# Designing a nanobody against holo-[acyl-carrier-protein] synthase

The target was holo-[acyl-carrier-protein] synthase from an unclassified gammaproteobacterium, an enzyme that attaches the phosphopantetheine arm to acyl carrier protein. The site was a largely helical surface, with exposed hydrophobic side chains bordered by polar and charged ones.

Target sequence: MIYGIGSDIVKISRIKKIFDIYSDNFAIRILLKEELIKFYESNNKVRFLAMRFAAKEAIVKAMGTGLSKGIWLKDIGIDQDDKGKPFVIFSDKGMKIKESLGIGSSYISLSDDDGLVVAFSVLMSLGKR

Starting nanobody, 123 residues: QVQLVESGGGLVQAGGSLRLSCAASESLSGFDVVGWFRQAPGPEREFVATITWSDGIAYYRNSVKGRFTISRDNAKNTVYLQMNNMKPEDTAVYYCAAIGPLDIRPLDPRIYWGQGTQVTVSS

Predicted starting complex, target first:
């Protein structure tokens, strides 16, 4: 059963303006430590951040809690498998909150075109009859 | 509310130098970033140089690296932009900005702008 869905659209140019101002401090505010490693290696840091910001926002919307229920963007992360398919990861705190809400499998899809990033998330309920 | 007053703008010949100053009406310690932006004829203000207020680390637009230097005087609540080897493409209105802690929801930093000072580089 679907727990929730969420979507977000991000202008890459808006992320560029933020990154021009705050540089690495923006990345540190929103990325998990595992994501920061990949951020520092990225050849296109602004696009990296835009993709991650859109994905995290979509997932938070799908959780239905906003940031006020104790989960922050740096508690939700995106990693990639061997084929480059994105999947959701959580901090220890994020995982505890996900489980307390009864959320099971977490799915994310991303696309970008013409300076925009779109993210979609589907969160499944833990199996309950 | 912080007020920012720019000074030091004017006319300069290509290859010349100008020093801009921005004096704040109150302590800048409550702000994350202070810096300079500019607007030539066109749609948007562009980033020139910023300084992180707590540690003094500076960041520059690529086109001004090596020519411009941002600096600060914490005691005077003042930030400076030293502009050397100026080029006609540096002609713009230069704005000082004080920028608060980043607000993630919505993603919208609180920016306080000065009134701007005209810089004109003649060939």
């Amino acid at each position: 059963m679907i727990y929730g869905i969420g979507s977000d659209i991000v202008k890459i140019s808006r992320i560029k303006k933020i990154f021009d101002i705050y540089s690495d401090n923006f990345a540190i505010r929103i990325l998990l430590k595992e994501e920061l490693i990949k951020f520092y290696e990225s050849n296109n840091k602004v696009r990296f951040l835009a993709m991650r910001f859109a994905a995290k926002e979509a997932i938070v919307k799908a959780m239905g809690t906003g940031l006020s229920k104790g989960i922050w963007l740096k508690d939700i992360g995106i990693d990639q498998d061997d084929k480059g398919k994105p999947f959701v990861i959580f901090s220890d705190k994020g995982m505890k909150i996900k489980e307390s809400l009864g959320i099971g499998s977490s799915y994310i899809s991303l696309s970008d075109d013409d300076g925009l990033v779109v993210a979609f998330s589907v969160l499944m309920s833990l199996g309950k009859r | 509310q912080v007020q920012l007053v720019e000074s030091g703008g004017g006319l300069v010949q290509a290859g010349g130098s100008l020093r801009l100053s921005c004096a704040a009406s109150e302590s800048l310690s409550g702000f994350d970033v202070v810096g300079w932006f500019r607007q030539a004829p066109g749609p948007e203000r562009e980033f020139v140089a910023t300084i992180t207020w707590s540690d003094g680390i500076a960041y520059y637009r690529n086109s001004v690296k090596g020519r411009f230097t941002i600096s600060r005087d914490n005691a005077k609540n003042t930030v400076y932009l030293q502009m050397n080897n100026m080029k006609p493409e540096d002609t713009a209105v230069y704005y000082c900005a004080a920028i608060g802690p980043l607000d993630i929801r919505p993603l919208d930093p609180r920016i306080y702008w000065g009134q701007g000072t005209q810089v004109t580089v003649s060939s």

Residues are numbered sequentially along each chain, not by an antibody scheme. At the start, the nanobody's CDR3 lay across target I18, Y22, F26, F53 and L73, while its framework and CDR2 met target K17, D20, I21 and S23.

All structures and effects here came from computer predictions, and none was measured. Each variant carried one nanobody mutation and was compared with its parent, the best design up to that point.

## CDR3 and CDR2 along the target's helices

G100N made the nanobody stick to the target more tightly, according to the prediction. The CDR3 glycine had formed a backbone hydrogen bond to target Y22, which the asparagine only grazed. Elsewhere, CDR2 residues T52 and Y59 picked up target N25, through a hydrogen bond and packing respectively, and framework F47 moved from target D20 to S23. The benefit may therefore have come from a resettled interface. G100N became the parent.

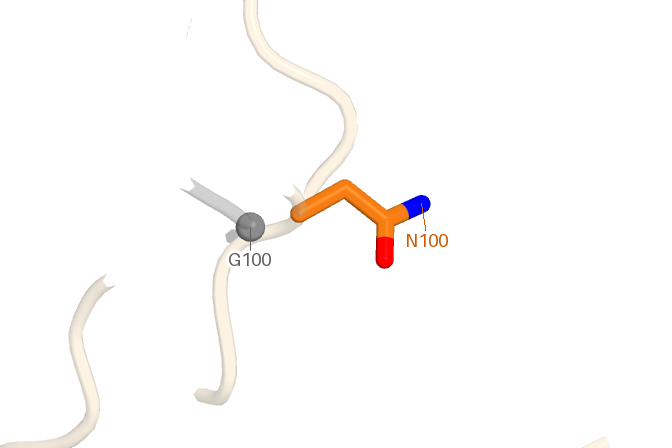
G100N, with the old side chain in gray and the new in orange; target residues, blue in these close-ups, are too distant to appear here. These views use one predicted model apiece and draw its polar contacts as dashes; the text counts only contacts that most of the models share.

The predicted affinity of the Y59L variant came out far behind the parent's. In CDR2, the tyrosine had rested against target N25 and I28. Leucine touched D24 and N25 but missed I28, and the hydrogen bond to N25 passed from nanobody T52 to T50. The aromatic ring's longer reach probably suited this edge of the site.

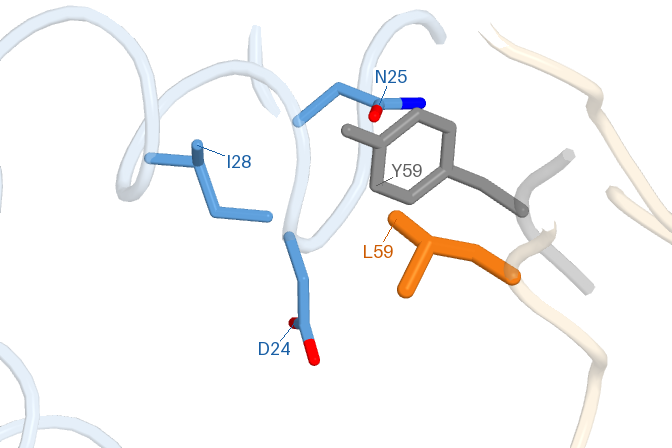
Y59L beside target D24, N25 and I28.

The L107D variant's modelled binding fell far short of the parent's. This CDR3 leucine had nestled among target I18, F26 and F53, with its backbone hydrogen-bonded to R14. The aspartate variant could not be placed reliably, so its contacts are unknown, but burying a carboxylate among these hydrophobic residues would likely be costly.

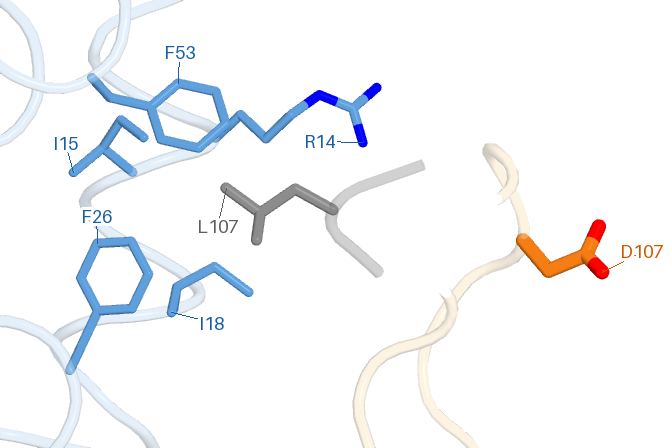
L107D laid onto the parent's pose, with target R14, I15, I18, F26 and F53.

Carrying P106R, the nanobody improved in predicted binding. The CDR3 proline had made no consistent contact with the target. Arginine formed a backbone hydrogen bond to target R14 as neighboring L107 lost its own, and nanobody Y59 added contact with target D24. Removing proline frees a backbone NH and loosens the loop, which may have mattered more than the new charge. The parent now carried G100N+P106R.

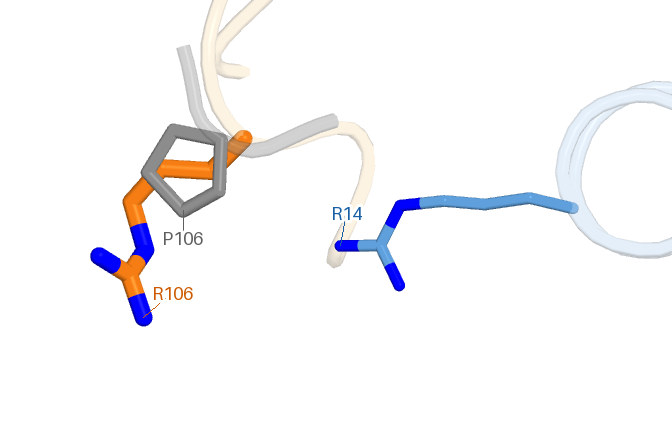
P106R next to target R14.

In the I99L variant, the computed hold on the target was weaker. Both side chains at this CDR3 position leaned on target Y22, so the contacts did not explain the loss. Isoleucine's branch near the backbone may have supported the loop better.

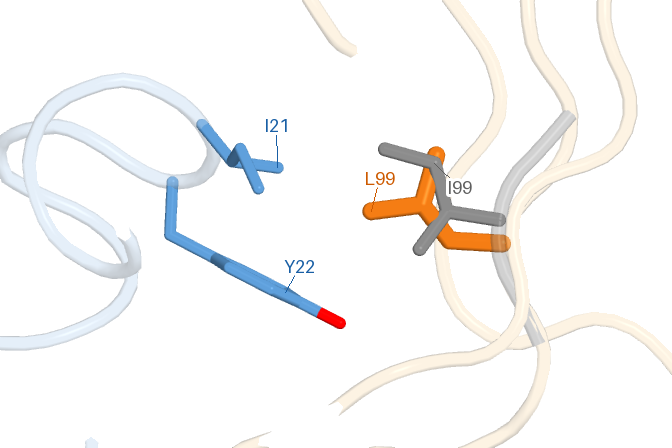
I99L with target I21 and Y22.

T52A was predicted to make the nanobody stick much less tightly. The CDR2 threonine had hydrogen-bonded to target N25, whereas alanine, lacking a hydroxyl, had no lasting contact. Nanobody F47 also lost target S23, and Y59 lost I28, suggesting that this small polar link helped position its surroundings.

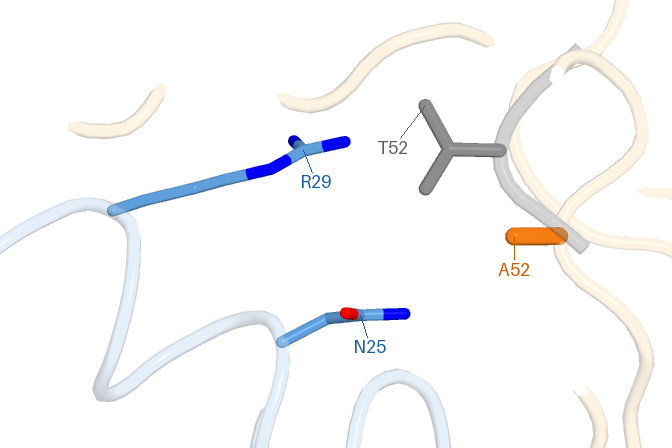
T52A with target N25 and R29.

## The span of CDR3

For I111S, the expected affinity came out well behind the parent's. Near the end of CDR3, isoleucine had sat against target I21, and the small, polar serine no longer engaged the target. Other contacts rearranged, with nanobody T50 replacing T52 as the partner of target N25. The lost hydrophobic contact may have helped seat the whole binder.

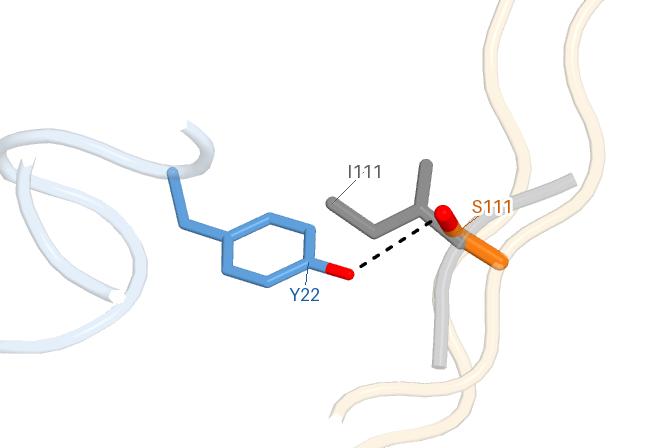
I111S near target Y22, with the parent laid onto the variant's pose.

The R105K variant greatly underperformed the parent in predicted binding. This CDR3 arginine had formed a salt bridge with target E57 in the starting design, but only brushed it in the parent. Lysine made glancing contact with target L67 instead, and nanobody N100 gained a backbone hydrogen bond to Y22. Such faint contacts hardly explained so large a drop, though keeping the positive charge was evidently not enough.

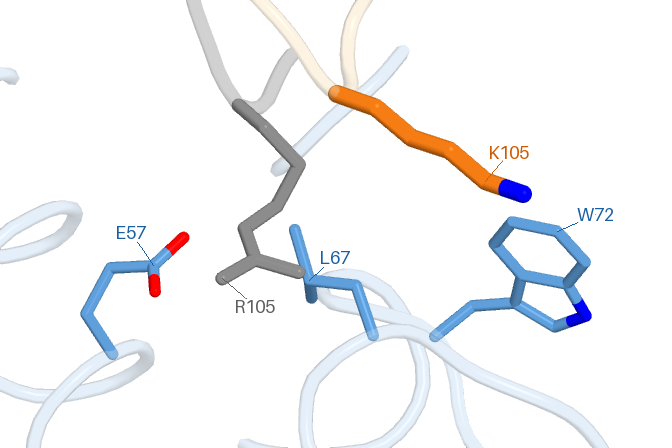
R105K with target E57, L67 and W72.

With D108E, the nanobody was severely impaired in modelled binding. The CDR3 aspartate had just reached target I18, and glutamate just reached R14. Meanwhile, nanobody I104 lost target F53, Y59 lost I28, and F47 slid from S23 to D20. The extra methylene may have disturbed the loop's shape, with effects across the interface.

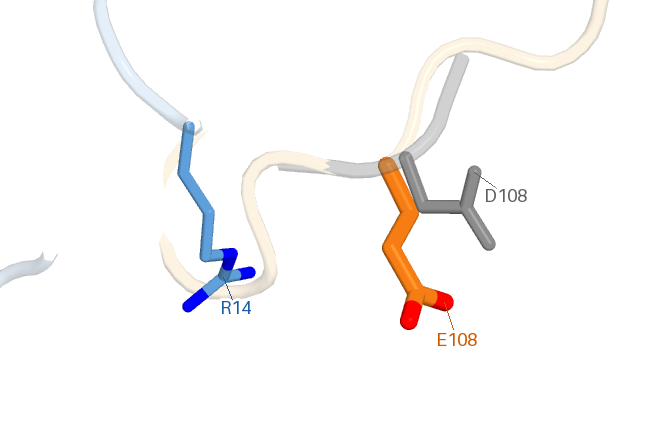
D108E near target R14.

In the P101M variant, the predicted grip on the target was weaker. The CDR3 proline had stayed clear of the target, while methionine pressed against I18 and Y22 and made a backbone hydrogen bond to Y22. However, nanobody L102 lost Y22 and Y59 lost I28. The new contacts seem to have come at the expense of existing ones, and proline's rigidity may also have been useful.

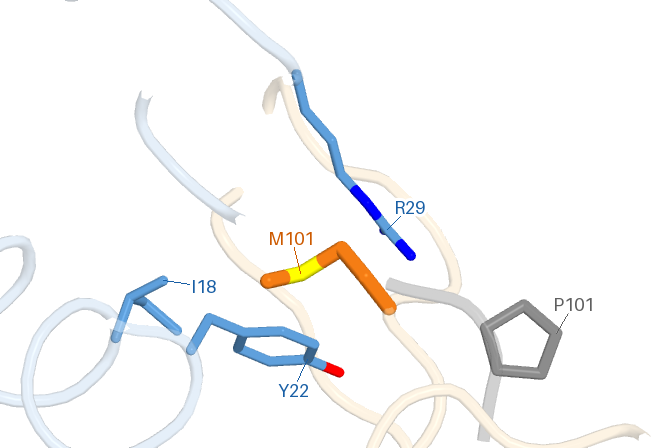
P101M with target I18, Y22 and R29.

## Around target I21 and the neighboring loops

Put simply, I111Y made the nanobody stick far less tightly in the model. Tyrosine kept the isoleucine's contact with target I21, yet nanobody T52 lost its hydrogen bond to N25, Y59 lost D24, and F47 shifted from S23 to D20. Touching I21 was thus insufficient. Together with the serine result, this suggested that size and shape mattered here.

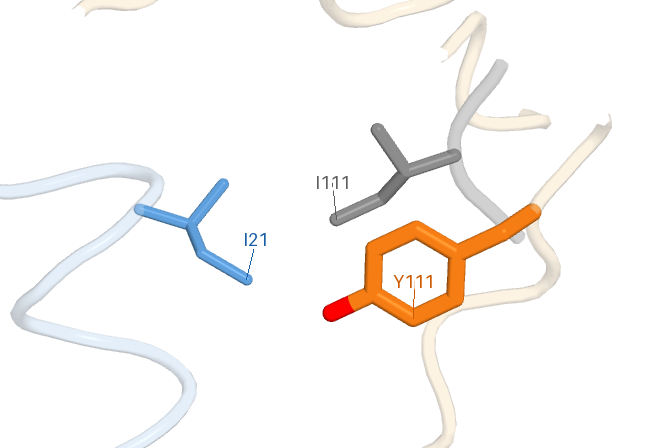
I111Y against target I21.

The computed affinity of S54K trailed the parent's by a wide margin. Neither serine nor lysine at this CDR2 position held any regular contact with the target. Nanobody T52 nevertheless lost its bond to target N25, while V33 and I99 gained contact with I21. The effect was presumably indirect, and the contacts did not reveal its cause.

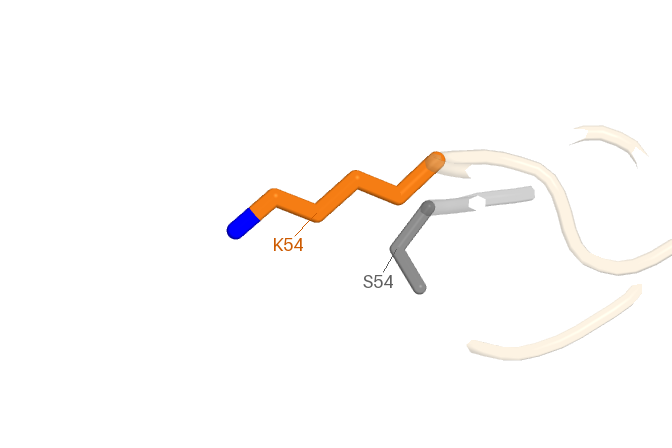
S54K, with the parent laid onto the variant's pose and no target residue near enough to draw.

The I111K variant's predicted binding fell far below the parent's. Lysine only skimmed target I21, where isoleucine had fitted against it, and nanobody Y59 lost target D24. With small polar, aromatic and charged replacements all faring poorly, this position appeared to prefer a compact hydrophobic side chain.

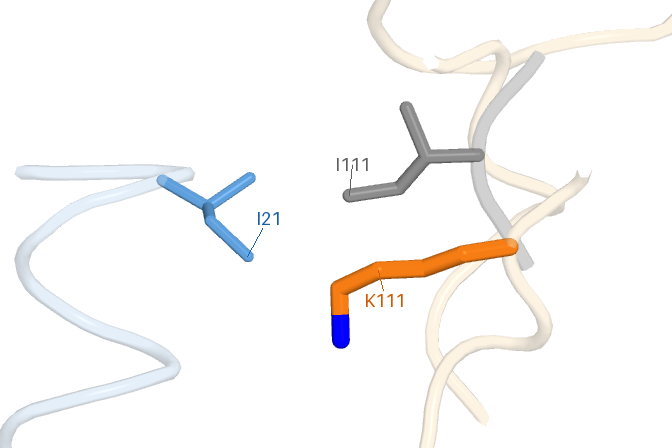
I111K beside target I21.

## CDR1 and the CDR3 contacts

Carrying D32V, the nanobody was greatly impaired in predicted binding. This CDR1 aspartate had formed a salt bridge with target R29, which valine cannot do. No dependable binding arrangement emerged for the variant, so the missing charge pair remained a likely explanation only.

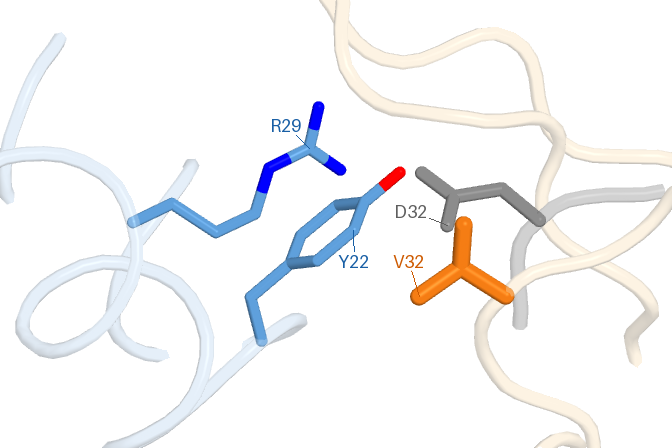
D32V with target Y22 and R29.

In the L102I variant, the modelled hold was weaker. The CDR3 leucine had contacted target Y22 and F26, but isoleucine retained only Y22. Nanobody I104 also moved onto target F26 and away from F53 and L73. Moving the side chain's branch apparently altered how this part of the loop fitted.

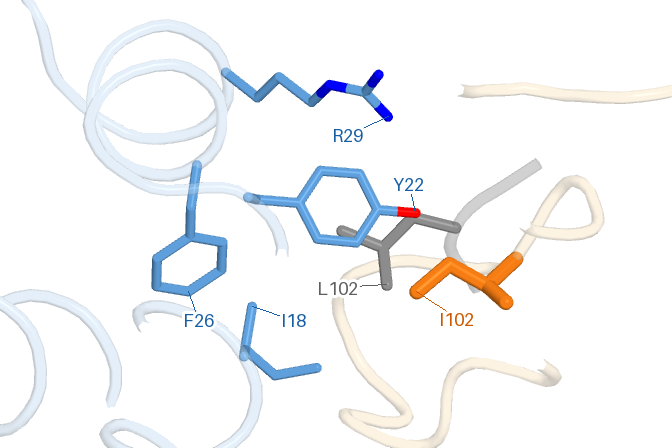
L102I with target I18, Y22, F26 and R29.

P109E was expected to make the nanobody stick much less tightly. The CDR3 proline had been tucked against target I18 and Y22, and the glutamate variant's position on the target was too uncertain to interpret. Replacing a rigid, nonpolar ring with a flexible acid plausibly harmed both packing and loop shape.

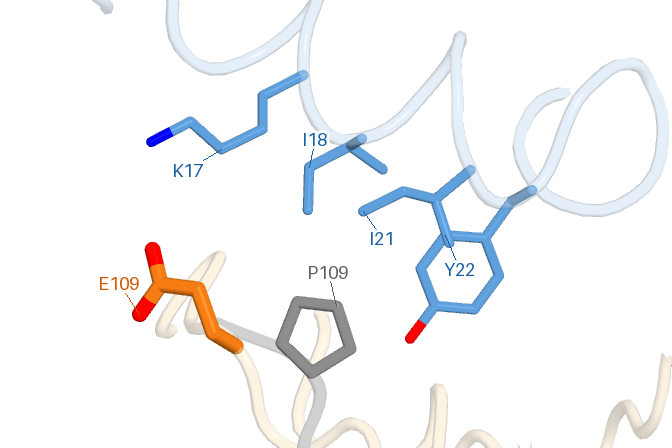
P109E with target K17, I18, I21 and Y22.

The predicted affinity of I104R came out far behind the parent's. This CDR3 isoleucine had lain against target F53 and L73. The arginine variant yielded no trustworthy placement, but a long, charged side chain probably suited that hydrophobic patch poorly, even with target E57 nearby.

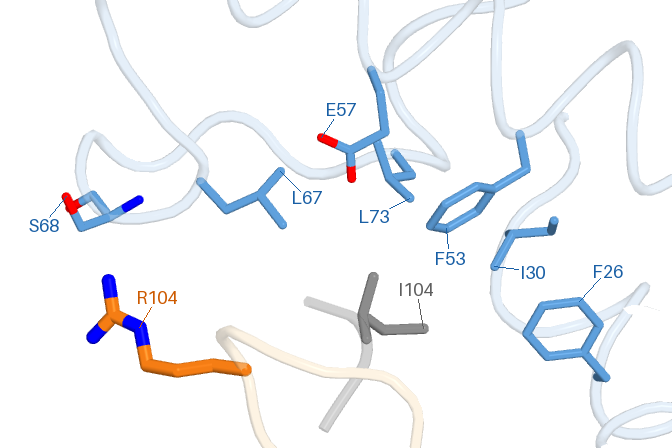
I104R laid onto the parent's pose, with target F26, I30, F53, E57, L67, S68 and L73.

## What this target wants from a binder

The best design was G100N+P106R. Its predicted binding was far better than the starting nanobody's, although its modelled interface was only moderately confident.

Final sequence: QVQLVESGGGLVQAGGSLRLSCAASESLSGFDVVGWFRQAPGPEREFVATITWSDGIAYYRNSVKGRFTISRDNAKNTVYLQMNNMKPEDTAVYYCAAINPLDIRRLDPRIYWGQGTQVTVSS

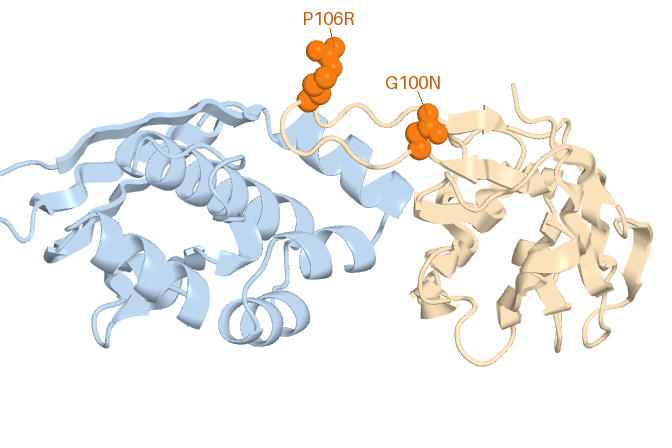
The final complex, with the target in pale blue, the nanobody in pale orange and the G100N and P106R side chains as orange spheres.

The predictions favored a CDR3 that covered the target's hydrophobic surface with closely fitting nonpolar side chains. Nanobody L107 met target I18, F26 and F53, and I104 met F53 and L73. Nanobody I99, L102 and P109 gathered around target Y22, while I111 covered I21. Shape appeared to matter, since even exchanging leucine and isoleucine at 99 or 102 lowered predicted affinity.

Around that core, the models favored an acid at nanobody 32 facing target R29, a threonine hydroxyl at 52 for N25, and a tyrosine at 59 spanning D24, N25 and I28. They also preferred asparagine to glycine at 100 and arginine to proline at 106, probably through loop geometry and contacts beyond those side chains.

The predictions argued against placing charges at nanobody 104, 107, 109 or 111, and against a much smaller or bulkier residue at 111. They also favored keeping S54, P101, R105 and D108, which had little or no direct contact with the target but lost predicted affinity with the replacement tried at each.